Shaping a nanobody interface against GEO07746p1

The target was GEO07746p1 from Eremoneura, possibly a single domain of the protein: MAQMDIELKKAFTEMQINKLETTKKIHMIDMKCDMVKTGKQKYQLTEKGTSSLADDTRVYQSVGRMFLLTDVQNMREDLKARQEKCDKAIELLEKKKEFLQKSLKSQEDGLRELVQQRKEADQTAK

The starting binder was a nanobody of 124 residues: QVQLVESGGGSVQAGGSLRLSCAASGSTAFLFAKAWFRQAPGKGREGVAVIQGATYYADAVKGRFTISQDNAKNTLYLQMNSLKPEDTAMYYCAASRKMLFYDDLLDPSKYSYWGQGTQVTVSS

Folding the sequences together gives this model.
């Protein structure tokens, strides 16, 4: 019975499945990150568009599906807060991505070591 | 089948240290996620630390606990420093053959293999 061949084939199959699932998660993280970056860009452009207005200028600001009458100073403060939330979300998404990438690397290194150890054991037993 | 056996628990005064060990036996190949969980009396089981290539810690233990492993000995370790009375709990070793995603690392329902636990008691 080739027990070592069966275990190695199973290990390789499980690694390929984990790699596919993890790669899909990484792509989803990248898509979410791009959406957040695009949203941040819109806040930045809105903030820049108010640069010539006096701080007490009356403006309407979007709050969900409603508009709130406010002044330009309050709007800039809210836009800065929204940009900071975007930055925190991007940071978390990048941390999640790095964790998954390190996990995959470790899995691949572990399989490479197993294959090498089995090769050396076979040569020694001869 | 995988068997996990914890050891190293005991009683210690606050500020002290303990090192827990978890010996794995049986079909131990490809246990990708390995973790320590704990359960205080009357509370649910909560994640403490995970190793899956990278390490991840619950906020309550960051900077005080260190998870590590020795793959040659099939042993998982938890070094617990600066122990507090709130660290008192039954500590469990757990493992999964699936690679876990970030949000699942401290979720006990994602782990398939469990030890019987070792008691850690920290007196003030």
């Amino acid at each position: 019975m080739a027990q070592m061949d069966i275990e190695l084939k199973k290990a390789f199959t499980e690694m390929q499945i984990n790699k596919l699932e993890t790669t899909k998660k990484i792509h989803m993280i990248d898509m979410k990150c791009d959406m957040v970056k695009t949203g941040k860009q819109k806040y930045q452009l809105t903030e820049k568009g108010t640069s010539s207005l006096a701080d007490d200028t009356r403006v309407y600001q979007s709050v969900g599906r409603m508009f709130l009458l406010t002044d330009v100073q309050n709007m800039r403060e809210d836009l800065k807060a929204r940009q900071e939330k975007c930055d925190k979300a991007i940071e978390l998404l990048e941390k999640k991505k790095e964790f998954l990438q390190k996990s995959l690397k470790s899995q691949e290194d572990g399989l490479r070591e197993l294959v090498q150890q089995r090769k050396e054991a076979d040569q020694t037993a001869k | 089948q995988v068997q996990l056996v914890e050891s190293g628990g005991g009683s210690v005064q606050a500020g002290g240290s303990l090192r827990l060990s978890c010996a794995a036996s049986g079909s131990t190949a490809f246990l990708f996620a390995k973790a320590w969980f704990r359960q205080a009396p009357g509370k649910g089981r909560e994640g403490v630390a995970v190793i899956q290539g990278a390490t991840y810690y619950a906020d309550a233990v960051k900077g005080r606990f260190t998870i590590s492993q020795d793959n040659a000995k099939n042993t998982l370790y938890l070094q617990m420093n600066s122990l507090k009375p709130e660290d008192t709990a039954m500590y469990y070793c757990a493992a999964s053959r699936k690679m876990l995603f970030y949000d699942d690392l401290l979720d006990p329902s994602k782990y398939s293999y469990w030890g019987q636990g070792t008691q850690v008691t920290v007196s003030s």

Residues are numbered sequentially along each chain, without an antibody numbering scheme. All structures and outcomes were computed rather than measured, so every binding effect is a prediction.

The site lay on two helical stretches of the target. From the binder's CDR1, Phe30 rested on target Ala11 and Leu114, and Phe32 on target Gln107. In CDR2, Gln52 hydrogen-bonded to target Ser103, and Ala54 lay against target Phe99 and Lys102. CDR3 spanned both stretches, with Met99, Phe101, Tyr102 and Leu105 supplying packing and Asp103 forming a salt bridge to target Lys96. This design was the initial running best.

Trial 1 combined Phe101→Leu and Tyr102→His in CDR3, and amounted to a predicted downgrade in binding. Binder Phe101 had lain against target Glu21, Thr22, Lys25 and Leu100, and binder Tyr102 against target Lys96 and Phe99. The variant could not be placed reliably on the target, so its contacts were unknown, and this trial alone could not assign the loss to either replacement.

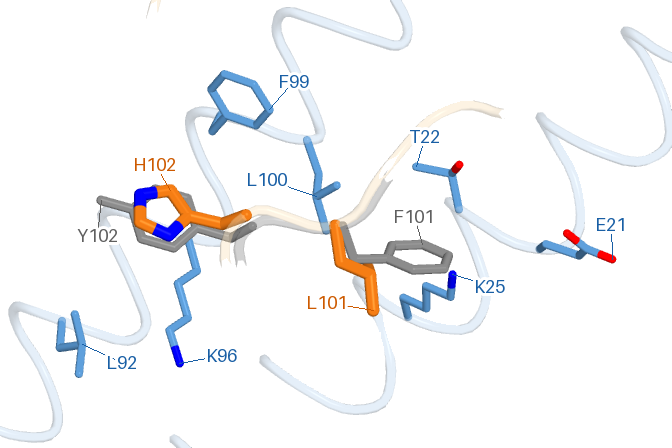
Phe101→Leu and Tyr102→His, with old side chains in gray, new ones in orange and target residues, including Lys25, Lys96 and Phe99, in blue. In every panel, a dashed line is a polar contact in that particular model; the text follows the consensus of the predictions, so the two can differ.

Trial 2 made Lys98→Arg and Met99→Leu in CDR3: predicted binding held about steady against the running best. Binder Lys98 had only grazed target Asn18, whereas arginine formed a salt bridge with target Glu14. Leucine kept methionine's contacts with target Asn18, Ser103 and Leu104, and traded Thr22 for Gln107. The pair was not kept.

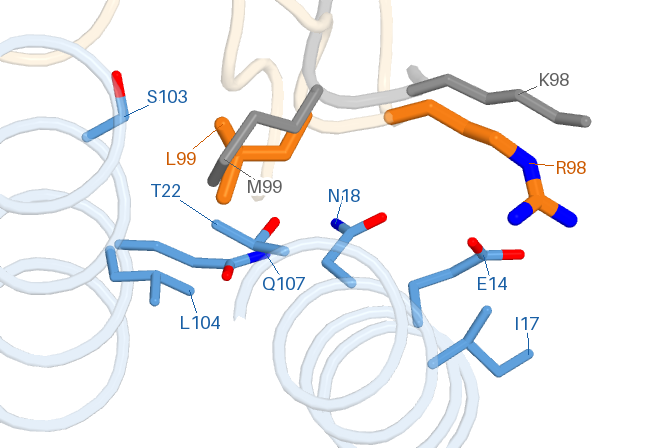
Lys98→Arg and Met99→Leu near target Glu14, Asn18, Thr22, Leu104 and Gln107.

For trial 3, Lys98→Arg alone, the computed verdict was a roughly equivalent binder. The salt bridge to target Glu14 appeared again, but the running best stayed unchanged. An ion pair may barely repay the cost of taking its charges out of water, which could explain the lack of gain.

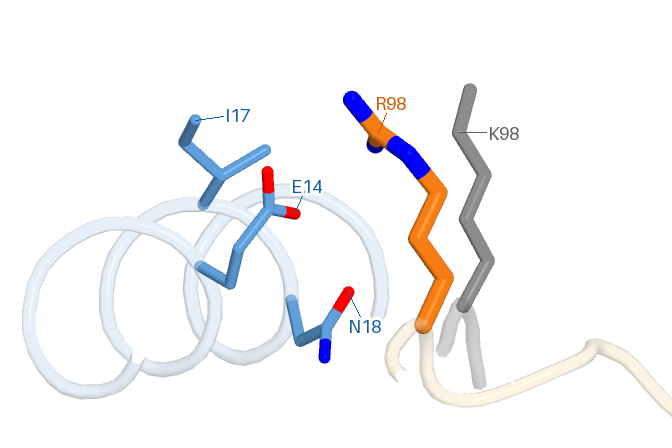
Lys98→Arg beside target Glu14, Ile17 and Asn18.

With Gly53→Lys in trial 4, the predicted change in binding was a large decrease. This CDR2 glycine had sat just within reach of target Lys102 and Ser106, and the variant had no dependable bound arrangement. A long, positive side chain may have been crowded or repelled near target Lys102, or the loop may have needed glycine's backbone freedom.

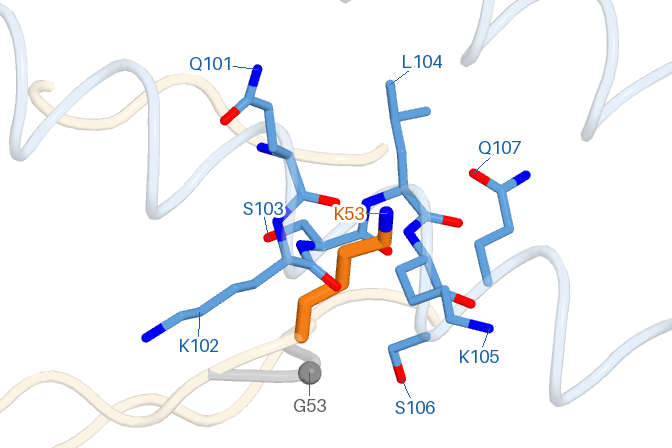
Gly53→Lys, laid onto the earlier design's pose, near target Lys102, Ser103 and Ser106.

In trial 5, the variant with Tyr102→Gln and Asp103→Asn was predicted to bind far worse than the running best. It removed both the ring lying on target Lys96 and Phe99 and the charge paired with that lysine. Either loss could have mattered, and the modeled complex was too uncertain to show new contacts.

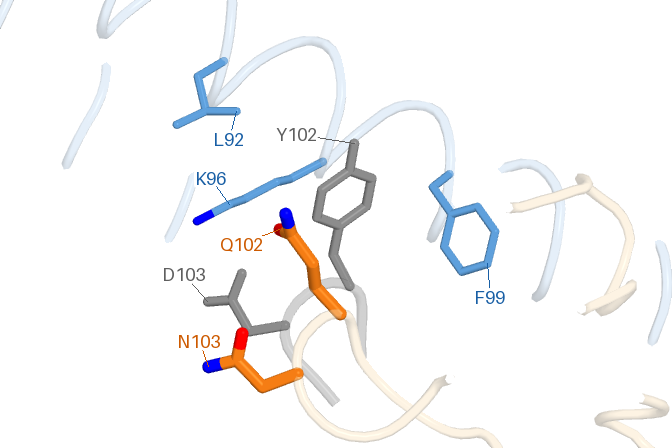
Tyr102→Gln and Asp103→Asn with target Leu92, Lys96 and Phe99.

Trial 6 modeled Phe101→Leu alone, which appeared to leave binding about the same. Leucine retained target Lys25 and Leu100 but gave up Glu21 and Thr22. Elsewhere, binder Gln52 gained contact with target Phe99, and binder Met99 lost its packing against target Asn18. The replacement was not kept, but it suggested that this ring was dispensable and that the loss in trial 1 involved Tyr102→His.

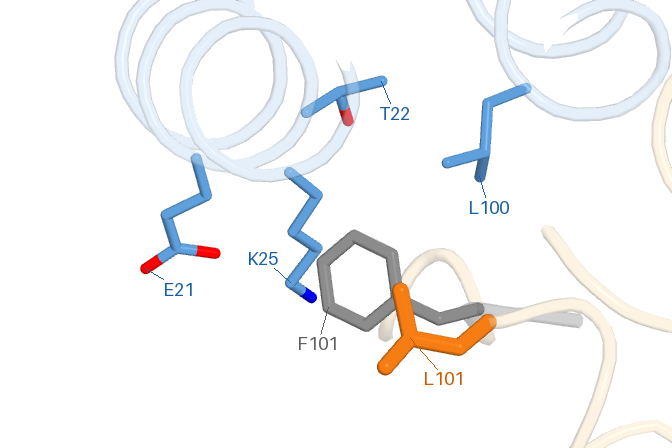
Phe101→Leu among target Glu21, Thr22, Lys25 and Leu100.

Trial 7 combined Lys98→Arg and Phe101→Asp, and amounted to a predicted upgrade in binding. Arginine again paired with target Glu14, aspartate kept only target Lys25 among the ring's former partners, and binder Gln52 picked up target Phe99. Since arginine alone had been neutral, the gain probably required the aspartate, by itself or in combination. Its negative charge plausibly suited the nearby lysine, although this model showed no salt bridge between them. Both replacements entered the running best.

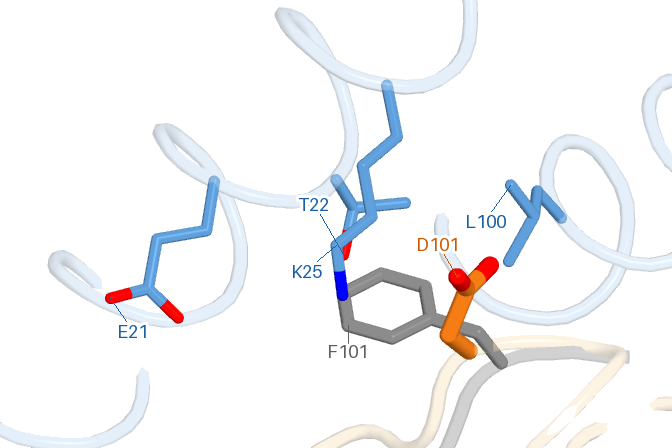
Phe101→Asp among target Glu21, Thr22, Lys25 and Leu100.

Trial 8 made Met99→Ser and Tyr102→Gln: predicted binding deteriorated sharply against the running best. Serine preserved the backbone hydrogen bond that methionine now made to target Asn18, but lost the packing against target Asn18, Ser103 and Gln107. Glutamine kept target Phe99 and lost Lys96, while binder Ala54 lost target Lys102. A new salt bridge from binder Asp101 to target Lys25 apparently could not offset so much lost packing.

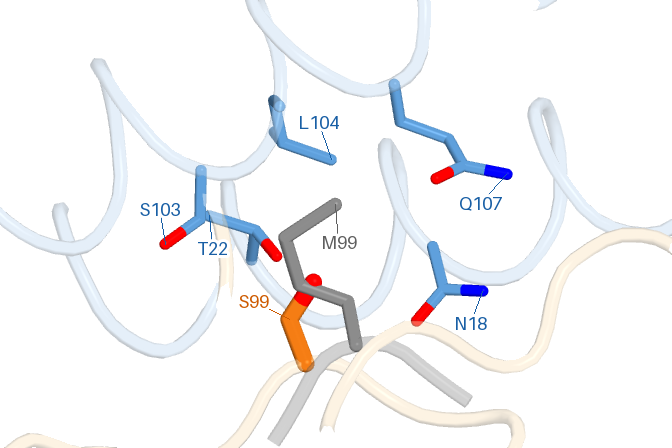
Met99→Ser facing target Asn18, Ser103 and Gln107.

For trial 9, Asp103→Glu, the computed verdict was an impaired binder. Glutamate kept the salt bridge to target Lys96 and added packing against it, and binder Asp101 paired with target Lys25. These contacts did not explain the decline, though the longer, more flexible side chain may have cost more to hold in place.

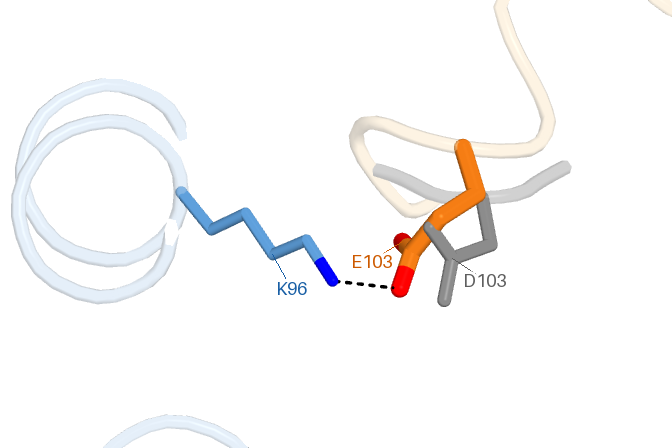
Asp103→Glu beside target Lys96.

With Ala54→Asn and Met99→Tyr in trial 10, the predicted change in binding was a large decrease. Alanine had fitted against target Phe99 and Lys102, and methionine among target Asn18, Ser103 and Gln107. Both replacements added bulk and may have caused crowding, but no trustworthy placement emerged to show it.

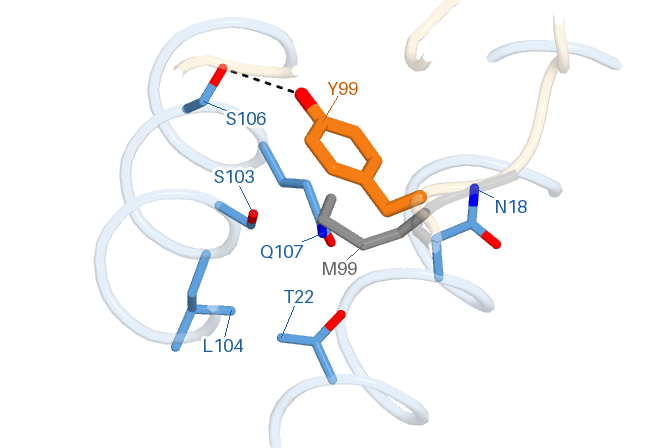
Met99→Tyr near target Asn18, Thr22, Ser103 and Gln107.

In trial 11, the Asp103→Asn variant was predicted to bind far worse than the running best. Asparagine lost the salt bridge and scarcely reached target Lys96, although binder Asp101 gained a bridge to target Lys25. Because asparagine is about the size of aspartate, the result pointed to the missing charge as the cause.

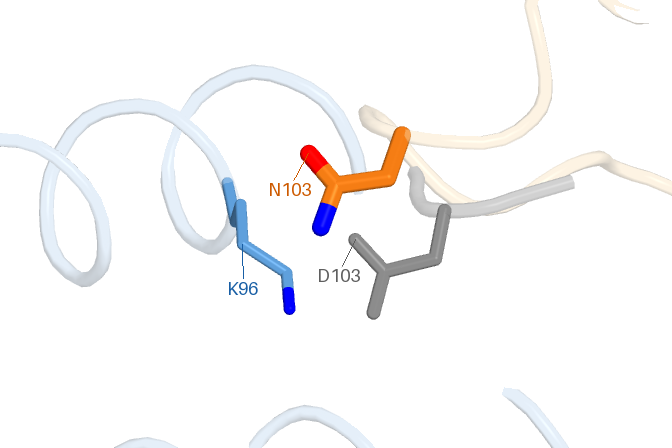
Asp103→Asn beside target Lys96.

Trial 12 modeled Ala54→Lys with Met99→Tyr, which appeared to impair binding severely. The variant's position on the target was unresolved. Lysine might have been repelled by target Lys102, which alanine had touched, and tyrosine might not have fitted methionine's space between the helices. Tyrosine was common to this trial and trial 10, but neither isolated it.

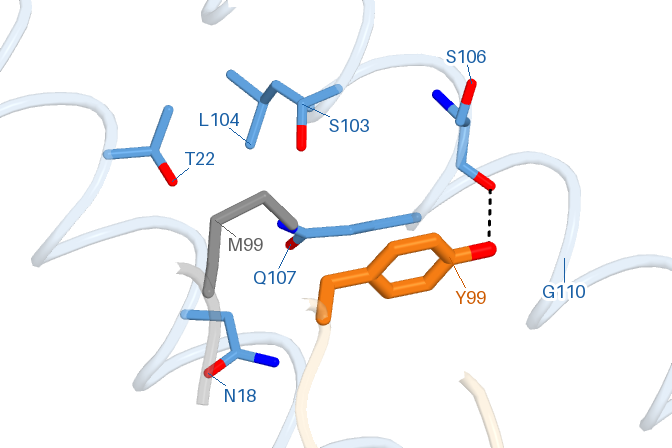
Met99→Tyr near target Asn18, Ser103, Gln107 and Gly110.

Trial 13 made Met99→Leu alone, and amounted to a predicted upgrade in binding. Leucine kept the backbone hydrogen bond to target Asn18 and the packing against target Asn18, Ser103 and Gln107, and added Thr22 and Leu104. Binder Phe30 also reached target Leu111, and binder Arg98 formed a salt bridge with target Glu21. The branched side chain seemed to fill the space between the helices better here. It had brought no gain in trial 2, when the binder still had Phe101, so its benefit probably depended on Asp101. Leu99 joined the running best.

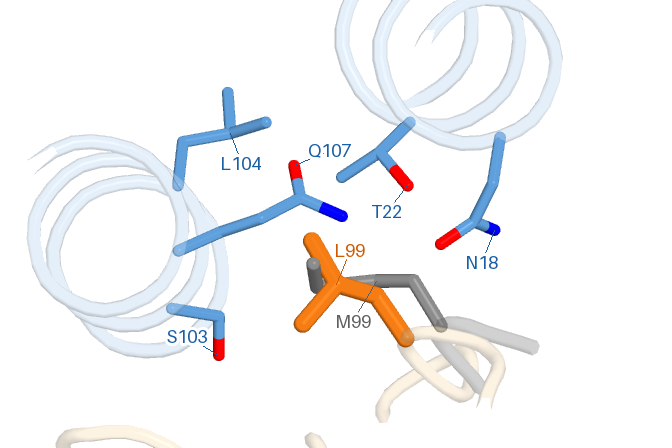
Met99→Leu facing target Asn18, Thr22, Ser103, Leu104 and Gln107.

Trial 14 made Ala54→Ser and Asp101→Pro: predicted binding deteriorated against the running best. Serine only brushed alanine's partners, target Phe99 and Lys102. Proline removed the charge beside target Lys25 and made little contact there. Binder Phe30 shifted from target Leu111 and Leu114 to Lys10 and Glu14, binder Phe32 lost target Met15, and binder Arg97 paired with target Glu14. Looser packing at either replaced position could have contributed.

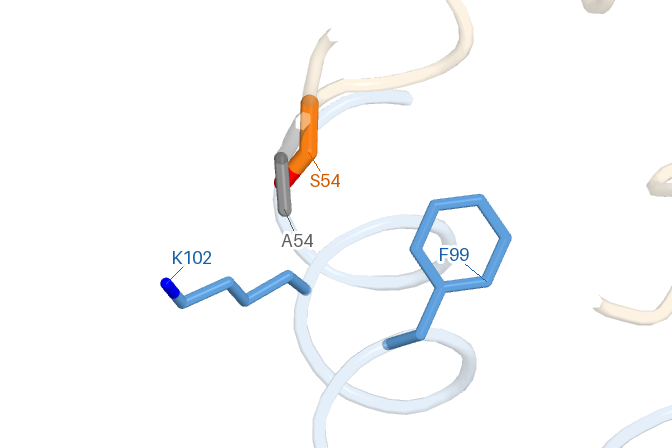
Ala54→Ser beside target Phe99 and Lys102.

For trial 15, Tyr102→Glu, the computed verdict was an impaired binder. Glutamate still touched target Phe99 but lost Lys96, despite their opposite charges, suggesting that a broad ring suited this spot better than an acid. Binder Phe30 and Phe32 changed contacts as in trial 14, and binder Ser27 met target Glu7.

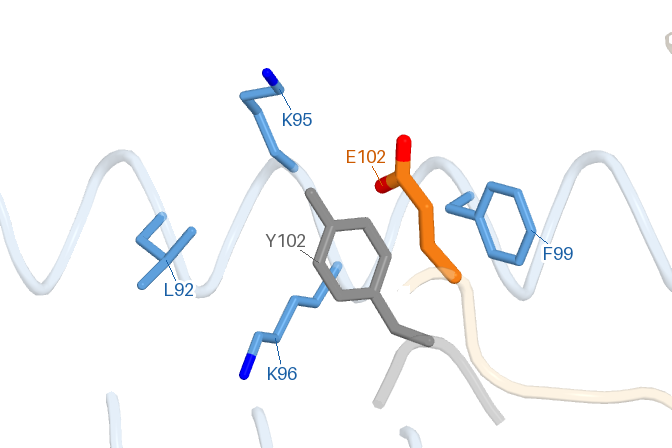
Tyr102→Glu with target Leu92, Lys95, Lys96 and Phe99.

The overall best was the trial 13 design, carrying Lys98→Arg, Met99→Leu and Phe101→Asp. It was predicted to bind far better than the start, with moderate confidence in its modeled interface.

Its sequence was: QVQLVESGGGSVQAGGSLRLSCAASGSTAFLFAKAWFRQAPGKGREGVAVIQGATYYADAVKGRFTISQDNAKNTLYLQMNSLKPEDTAMYYCAASRRLLDYDDLLDPSKYSYWGQGTQVTVSS

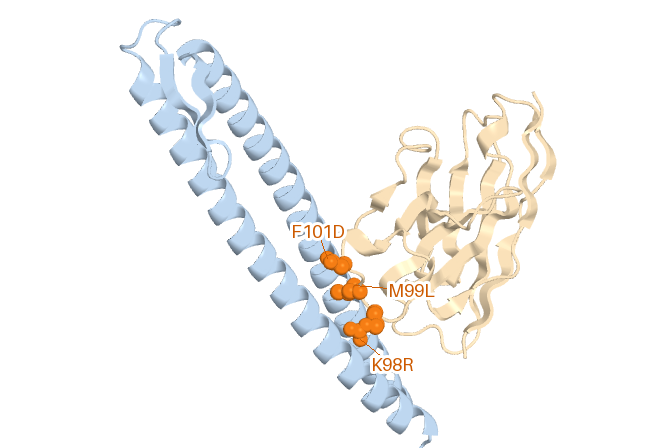
The whole final complex, with the target in pale blue, the binder in pale orange and the side chains that differ from the start as orange spheres.

The predictions favored a CDR3 that combined close packing with acids near the target's lysines. At binder position 103, they preferred aspartate, whose charge and length both seemed to suit target Lys96. At binder position 102, they preferred tyrosine lying across target Lys96 and Phe99. Binder Leu99 between the helices was favored once Asp101 sat beside target Lys25, and Arg98 accompanied both gains although it was neutral alone. Binder Phe30, Phe32, Gln52, Tyr56 and Leu105 supplied further contacts but were never varied.

The predictions disfavored neutralizing or lengthening binder Asp103, replacing Tyr102, and putting lysine at Gly53. Less certainly, because the evidence came from paired replacements, they disfavored polar or larger residues at binder position 54, serine or tyrosine at 99, and proline at 101. An extra salt bridge was not by itself a sign of better predicted binding.